Side-chain swaps in a minibinder against a pentatricopeptide repeat protein

The starting design was a 90-residue minibinder that laid two helices across a largely helical face of its target, a pentatricopeptide repeat-containing protein from Pentapetalae. All structures and binding effects described here were computed, and none was measured.

Target sequence: MAKDMNKGGFELESSTYDALISACIGLKSIRGVKRVFSYMSSNGFELDLYMRNRVLLMHVKCGMMIDARRLFVEMPEKNLVSWNMIIGGLVDSSDYAEVFRLFYIMWEESLDGGSRTFAMMIQASAGLGHIFVGRQLHT

Starting design: MEEEEEEEKEEIKELKEEIKKILKSLIDLLEKIEYVRKEIERNKKEGNEEEVEELERELRKLEREVMKEAEKLEKLLIKFAERRKKKKKQ

A model of the two together, with the target as the first chain:
Amino acid sequence: MAKDMNKGGFELESSTYDALISACIGLKSIRGVKRVFSYMSSNGFELDLYMRNRVLLMHVKCGMMIDARRLFVEMPEKNLVSWNMIIGGLVDSSDYAEVFRLFYIMWEESLDGGSRTFAMMIQASAGLGHIFVGRQLHT
Amino acid sequence: MEEEEEEEKEEIKELKEEIKKILKSLIDLLEKIEYVRKEIERNKKEGNEEEVEELERELRKLEREVMKEAEKLEKLLIKFAERRKKKKKQ
């Protein structure tokens, strides 16, 4: 068993981080997210795509969308899971301008969004079509 | 057989372009709405009630345009998703 994680003086399995991340998500604990992320960052834990997606997910599910967007932008590579996580979070917070900006980027570069991405975009379009109805009726 | 596949490929390409145009339009309209909202808040702070009323009318106009474009986008996305499903099954 290689000691490739010796640089930080720690030997923690990704399954341990997965469990901590799952706990933050289940508890919706912003404080827990900050502690777990700080611990991962300060211990020199190098994040592969899987773990970057897990870190992204815990920020999204706890409503920390400013941090989630920054983390997404900083990811050196992204997959469909990454895109669906951030778009889903933005739809849930009704940030439709950013939803459409991100989808536009996906569309420009290579649209392999899958059925989940399209379902979210249809949902966002429908939501946007109704968001201003109350304002039109106030007169 | 081969003509039908080329016709479907061209139709999907046209749908892609239409969706791209609507996305760009929606992004631009939403940015304009944000700008107008900021102007409304600034003029309220300054007590410029006539300017606020005029800006509110423009905001409602922009909101109607967004709702119209969003409805178009919803329909196009449904159509595109249906065409992708048929292509994959063939």

The binder's first helix ran along target Phe100, Tyr104 and Trp107. Its second stretched from target Phe118 past Leu128 and Phe132 to Arg135 and Gln136. Hydrophobic side chains filled the middle of the interface, with salt bridges around the edge. Each trial modified the current lead, initially this design.

Trial 1 combined Glu63→Arg and Glu74→Asn in the second helix. Glu63 had touched target Phe132, formed a salt bridge with Arg135 and hydrogen-bonded to Gln136, while Glu74 had rested against target Ala126. What followed was a predicted impairment of binding. Asn74 gained a hydrogen bond to target Ser125, but Arg63 lost the polar links and brought positive charge near target Arg135. Repulsion was a plausible cause, although the swaps were not separated.

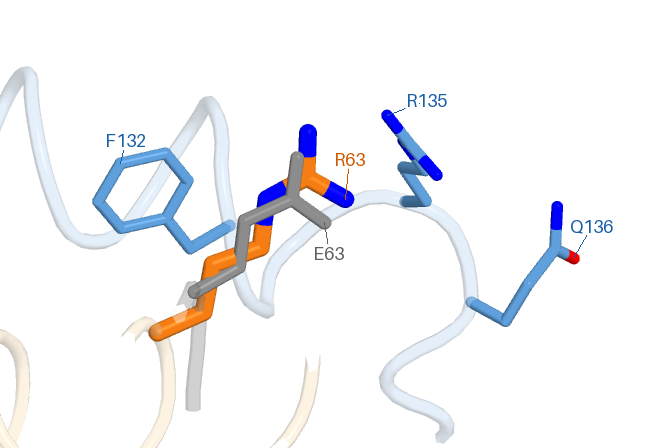
Glu63→Arg beside target Phe132, Arg135 and Gln136, with the old side chain gray, the new one orange and target residues blue. Only one of the repeated predictions is pictured each time, with dashes for its possible hydrogen bonds; some don't hold up in repeat predictions, and the text doesn't count them.

Trial 2 made the swap Leu59→Val at a second-helix position that only grazed target Arg135. Compared with the current lead, it produced looser predicted binding. Val59 had no lasting target contact, and binder Glu56, Met67 and Ala70 lost interactions. Valine's lower helix propensity may have disturbed the helix, since the faint original contact hardly explained the result.

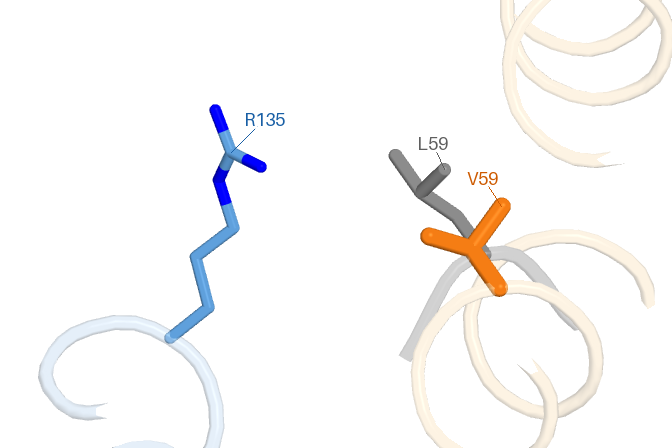
Leu59→Val near target Arg135.

Trial 3 introduced Met67→Ile where the methionine had lain against target Gly129, Phe132 and Val133. This variant was predicted to bind much like the current lead, which was retained. Ile67 gave up Gly129 but kept the other two, suggesting that either hydrophobic side chain could cover this patch.

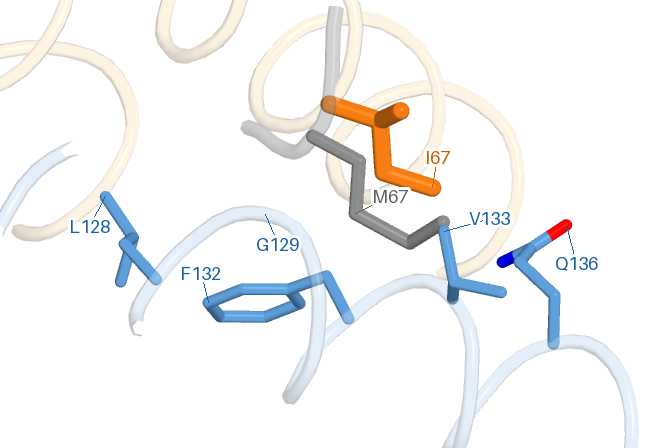
Position 67, Met67→Ile, with target Gly129, Phe132 and Val133.

Trial 4 tested Lys16→Arg in the first helix, where the lysine had touched target Trp107 and shared a backbone hydrogen bond with it. The swap did essentially nothing to predicted binding and was not kept. Arg16 preserved those interactions and added a hydrogen bond to the tryptophan's backbone. The two long, positive side chains appeared interchangeable.

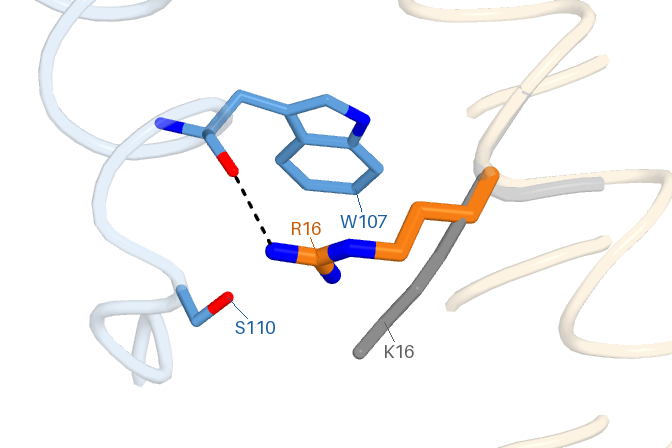
Lys16→Arg next to target Trp107 and Ser110.

Trial 5 applied Arg84→Ser late in the second helix, where the arginine had leaned on target Phe118. The computed verdict was no real difference, and the lead stood. Ser84 made no persistent contact, so this peripheral interaction probably contributed little.

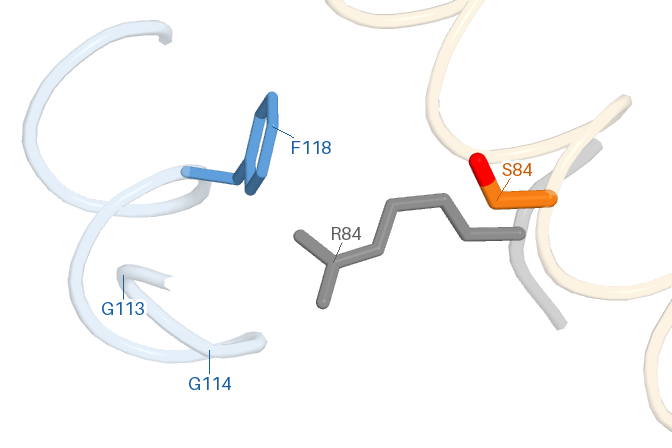
Arg84→Ser with target Gly113, Gly114 and Phe118.

Trial 6 paired Leu23→Ala with Ala70→Leu. Leu23 had nestled among target Phe100, Phe103 and Tyr104, and Ala70 had met target Leu128 from the other helix. Introducing both gave a large decline in predicted binding. Ala23 scarcely reached Tyr104, while Leu70 spread over target Phe100, Ser125 and Leu128. A cavity at the aromatic cluster, crowding at position 70, or both could have been responsible.

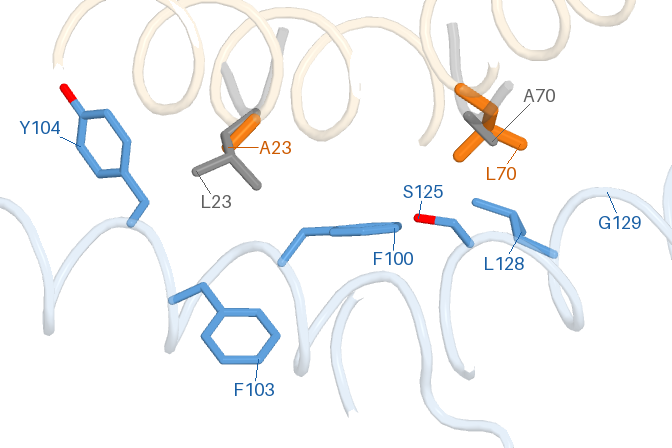
Leu23→Ala and Ala70→Leu among target Phe100, Phe103, Tyr104, Ser125 and Leu128.

Trial 7 changed the binder by Lys16→Asn and Leu77→His. Lys16 had sat against target Trp107, and Leu77 among target Phe103, Phe118, Met121 and Ile122. Predicted binding was impaired. Asn16 still touched and hydrogen-bonded to Trp107, whereas His77 retained only Phe118 and Ile122. A polar ring probably suited this greasy pocket poorly, though the asparagine may also have contributed.

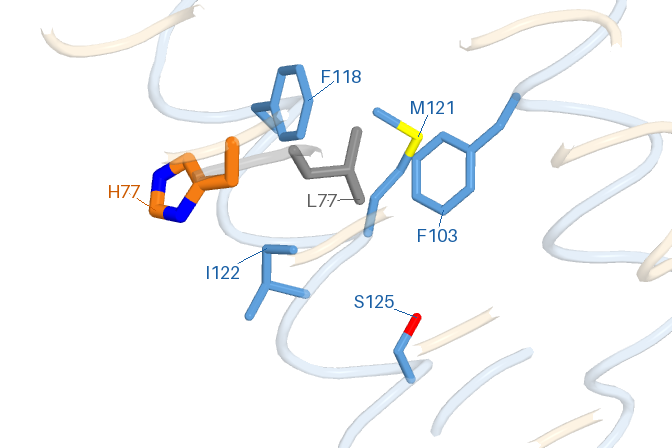
Leu77→His with target Phe103, Phe118, Met121 and Ile122.

Trial 8 made two first-helix swaps, Lys20→Leu and Ile27→Val. Lys20 had touched target Tyr104 and formed a salt bridge with Glu108, and Ile27 had contacted target Phe100, Arg101 and Tyr104. Against the current lead, the pair produced tighter predicted binding, and both were carried forward. Leu20 traded the salt bridge for contact with both Tyr104 and Trp107. The smaller Val27 released Tyr104, which binder Lys24 now met. Better coverage of the aromatic rings may have helped, but neither swap could be credited alone.

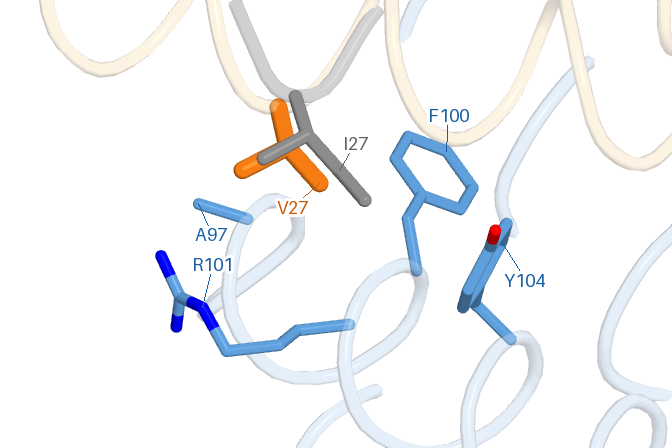
Ile27→Val beside target Phe100, Arg101 and Tyr104.

Trial 9 combined Val66→Ile and Phe80→Glu in the second helix. Val66 had touched target Leu128 and Phe132, and Phe80 had bridged target Trp107 and Phe118. The variant was predicted to bind more loosely and was set aside. Ile66 kept the same partners, but Glu80 lost Trp107. Placing a charge where a ring had joined two aromatic residues seemed the likelier cause.

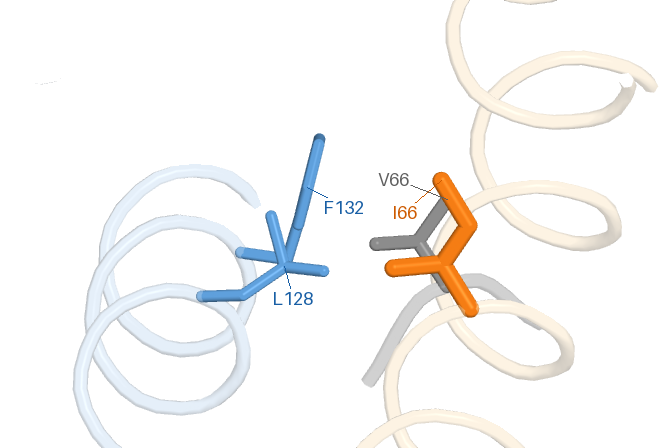
Val66→Ile against target Leu128 and Phe132.

Trial 10 introduced Leu73→Phe midway along the second helix, where the leucine had contacted target Phe100 and Ser125. The swap improved predicted binding, and this variant became the current lead. Phe73 kept Phe100 and reached target Phe103 and Met121, so the larger ring probably filled the hydrophobic hollow more completely. Elsewhere, binder Lys16 gained a salt bridge to target Asp112, and binder Glu31 lost one to target Arg101.

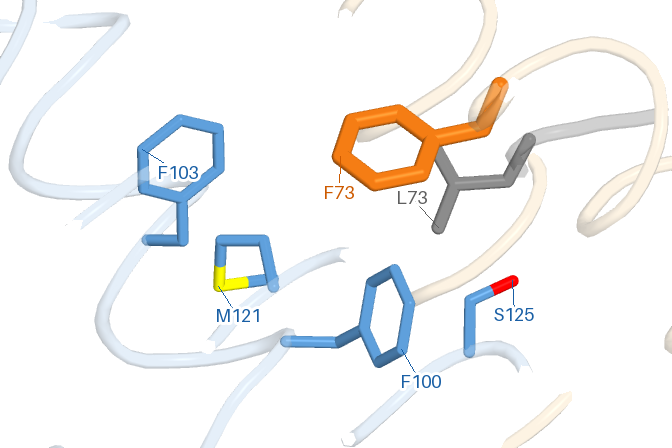
Leu73→Phe with target Phe100, Phe103, Met121 and Ser125.

Trial 11 tested Lys88→Ala near the binder's C-terminus, where the lysine had no stable target contact. The prediction was no appreciable difference, leaving the lead in place. Ala88 likewise made none, as expected for a position outside the interface.

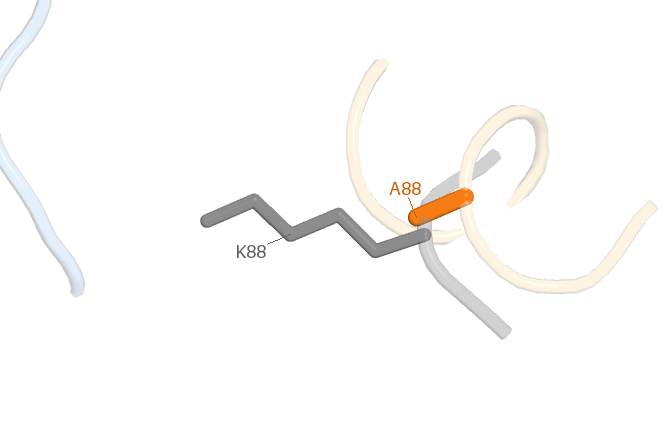
Lys88→Ala, with no target residue close enough to be drawn.

Trial 12 paired Leu20→Arg with Leu30→Asn. In the current lead, Leu20 touched target Tyr104, Trp107 and Glu108, and Leu30 touched target Ala97, Phe100 and Leu128. Introducing them gave no clear shift in predicted binding, and neither was kept. Arg20 left Tyr104 but formed a salt bridge with Glu108, while Asn30 retained only Ala97. The new charge pair may have offset the lost packing, or both positions may have been tolerant.

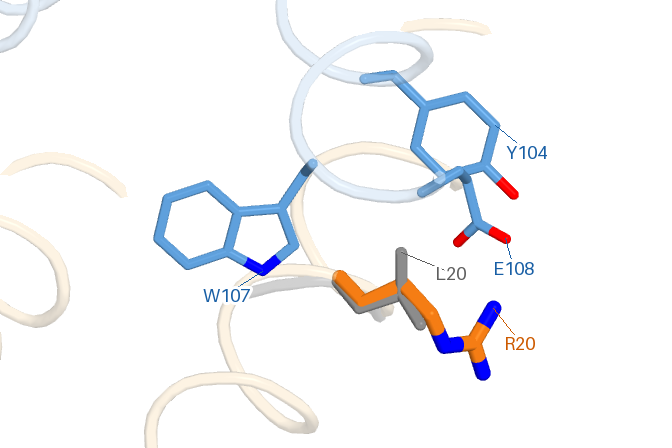
Leu20→Arg alongside target Tyr104, Trp107 and Glu108.

Trial 13 changed the binder by Phe73→His and Ile78→Val. Phe73 had lain among target Phe100, Phe103 and Met121, and Ile78 against target Ile122. A large predicted impairment followed. His73 hydrogen-bonded to target Ser125 but lost Phe103 and Met121, and Val78 only brushed Ile122. Together with the leucine and phenylalanine results, this suggested that position 73 needed hydrophobic bulk, although the valine's share remained unknown.

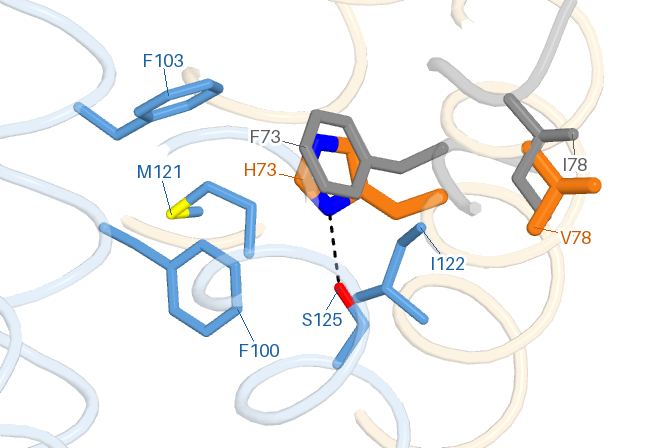
Phe73→His and Ile78→Val with target Phe100, Phe103, Met121, Ile122 and Ser125.

Trial 14 combined Arg64→His and Arg84→Ser. Arg64 had hydrogen-bonded to target Gln136. Arg84, besides touching target Phe118, now had a salt bridge to Asp112 and a hydrogen bond to the Gly113 backbone. The pair produced predicted binding about equivalent to that of the current lead, which stayed. His64 made only glancing contact with Gln136, and Ser84 no lasting contact at all. These edge interactions were probably worth little because water competes for exposed polar groups.

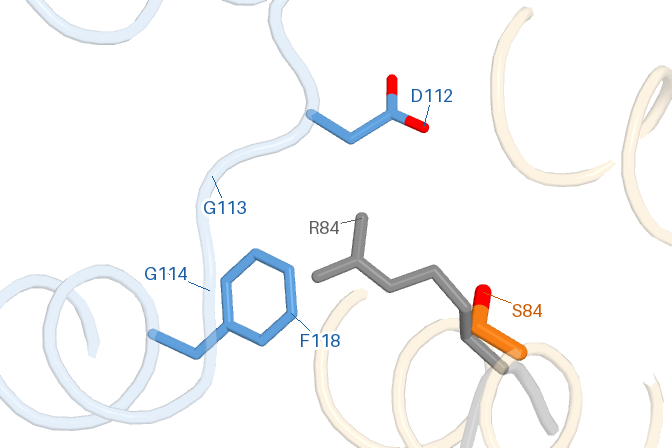
Arg84→Ser near target Asp112, Gly113 and Phe118.

Trial 15 made the swaps Arg60→Lys and Arg64→Met. Arg60 had touched target Thr139 and shared a backbone hydrogen bond with Gln136, the residue also engaged by Arg64. The variant was predicted to bind much as the current lead did and was not adopted. Lys60 kept the arginine's interactions, while Met64 touched Gln136 without a hydrogen bond, again suggesting that this bond was dispensable.

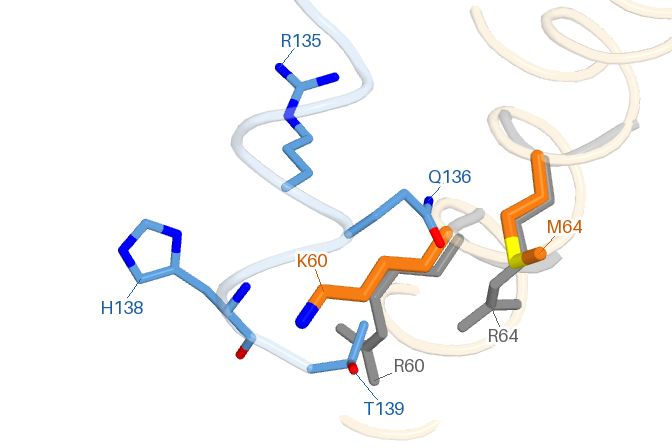
Arg60→Lys and Arg64→Met with target Arg135, Gln136 and Thr139.

Trial 16 paired Leu30→Tyr with Arg37→Glu in the first helix. Leu30 had contacted target Ala97, Phe100 and Leu128, and Arg37 had sat near the like charge of target Arg135. The swaps reduced predicted binding and were not kept. Glu37 formed a salt bridge with Arg135, while Tyr30 exchanged Phe100 for target Phe132. Since the Asn30 variant had also lost Phe100 without a net penalty, the tyrosine's bulk was a more plausible cause than that lost contact, though Glu37 could not be excluded.

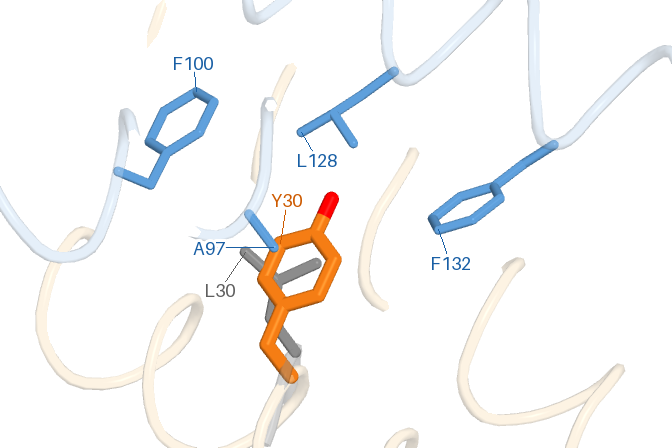
Leu30→Tyr among target Ala97, Phe100, Leu128 and Phe132.

The best design overall came from trial 10 and carried Lys20→Leu, Ile27→Val and Leu73→Phe. It was predicted to bind better than the starting design, with a confidently modelled interface.

Final design: MEEEEEEEKEEIKELKEEILKILKSLVDLLEKIEYVRKEIERNKKEGNEEEVEELERELRKLEREVMKEAEKFEKLLIKFAERRKKKKKQ

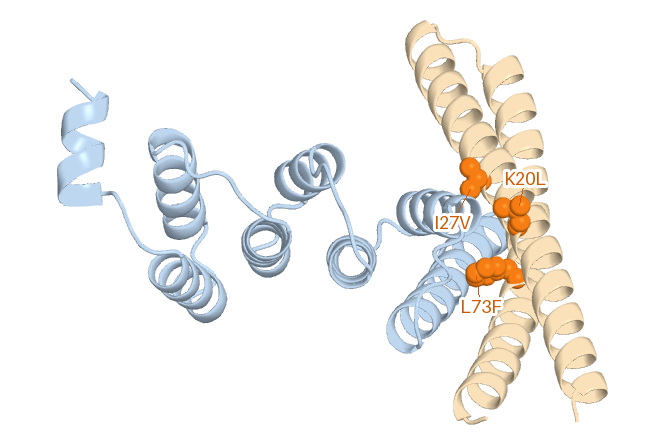
The final complex, with the target pale blue, the binder pale orange and side chains that differ from the start as orange spheres.

The predictions favored a binder that covered the target's hydrophobic face from Phe100 and Trp107 across to Phe118 and Met121. The clearest evidence was for phenylalanine at binder position 73, the only improvement traced to a single swap. Paired trials also supported leucines at binder positions 23 and 77, an aromatic ring at 80, a small residue at 70, and Leu20 together with Val27. Near target Arg135, they favored keeping binder Glu63 and Leu59. Binder position 67 accepted either hydrophobic residue tried, and positions 16, 60, 64, 84 and 88 tolerated some changes.

The predictions argued against shrinking central hydrophobic side chains, placing histidine or glutamate among the target's aromatic rings, adding bulk at binder position 30, or putting arginine at 63. Close hydrophobic fit appeared to matter more than extra hydrogen bonds or salt bridges at the rim.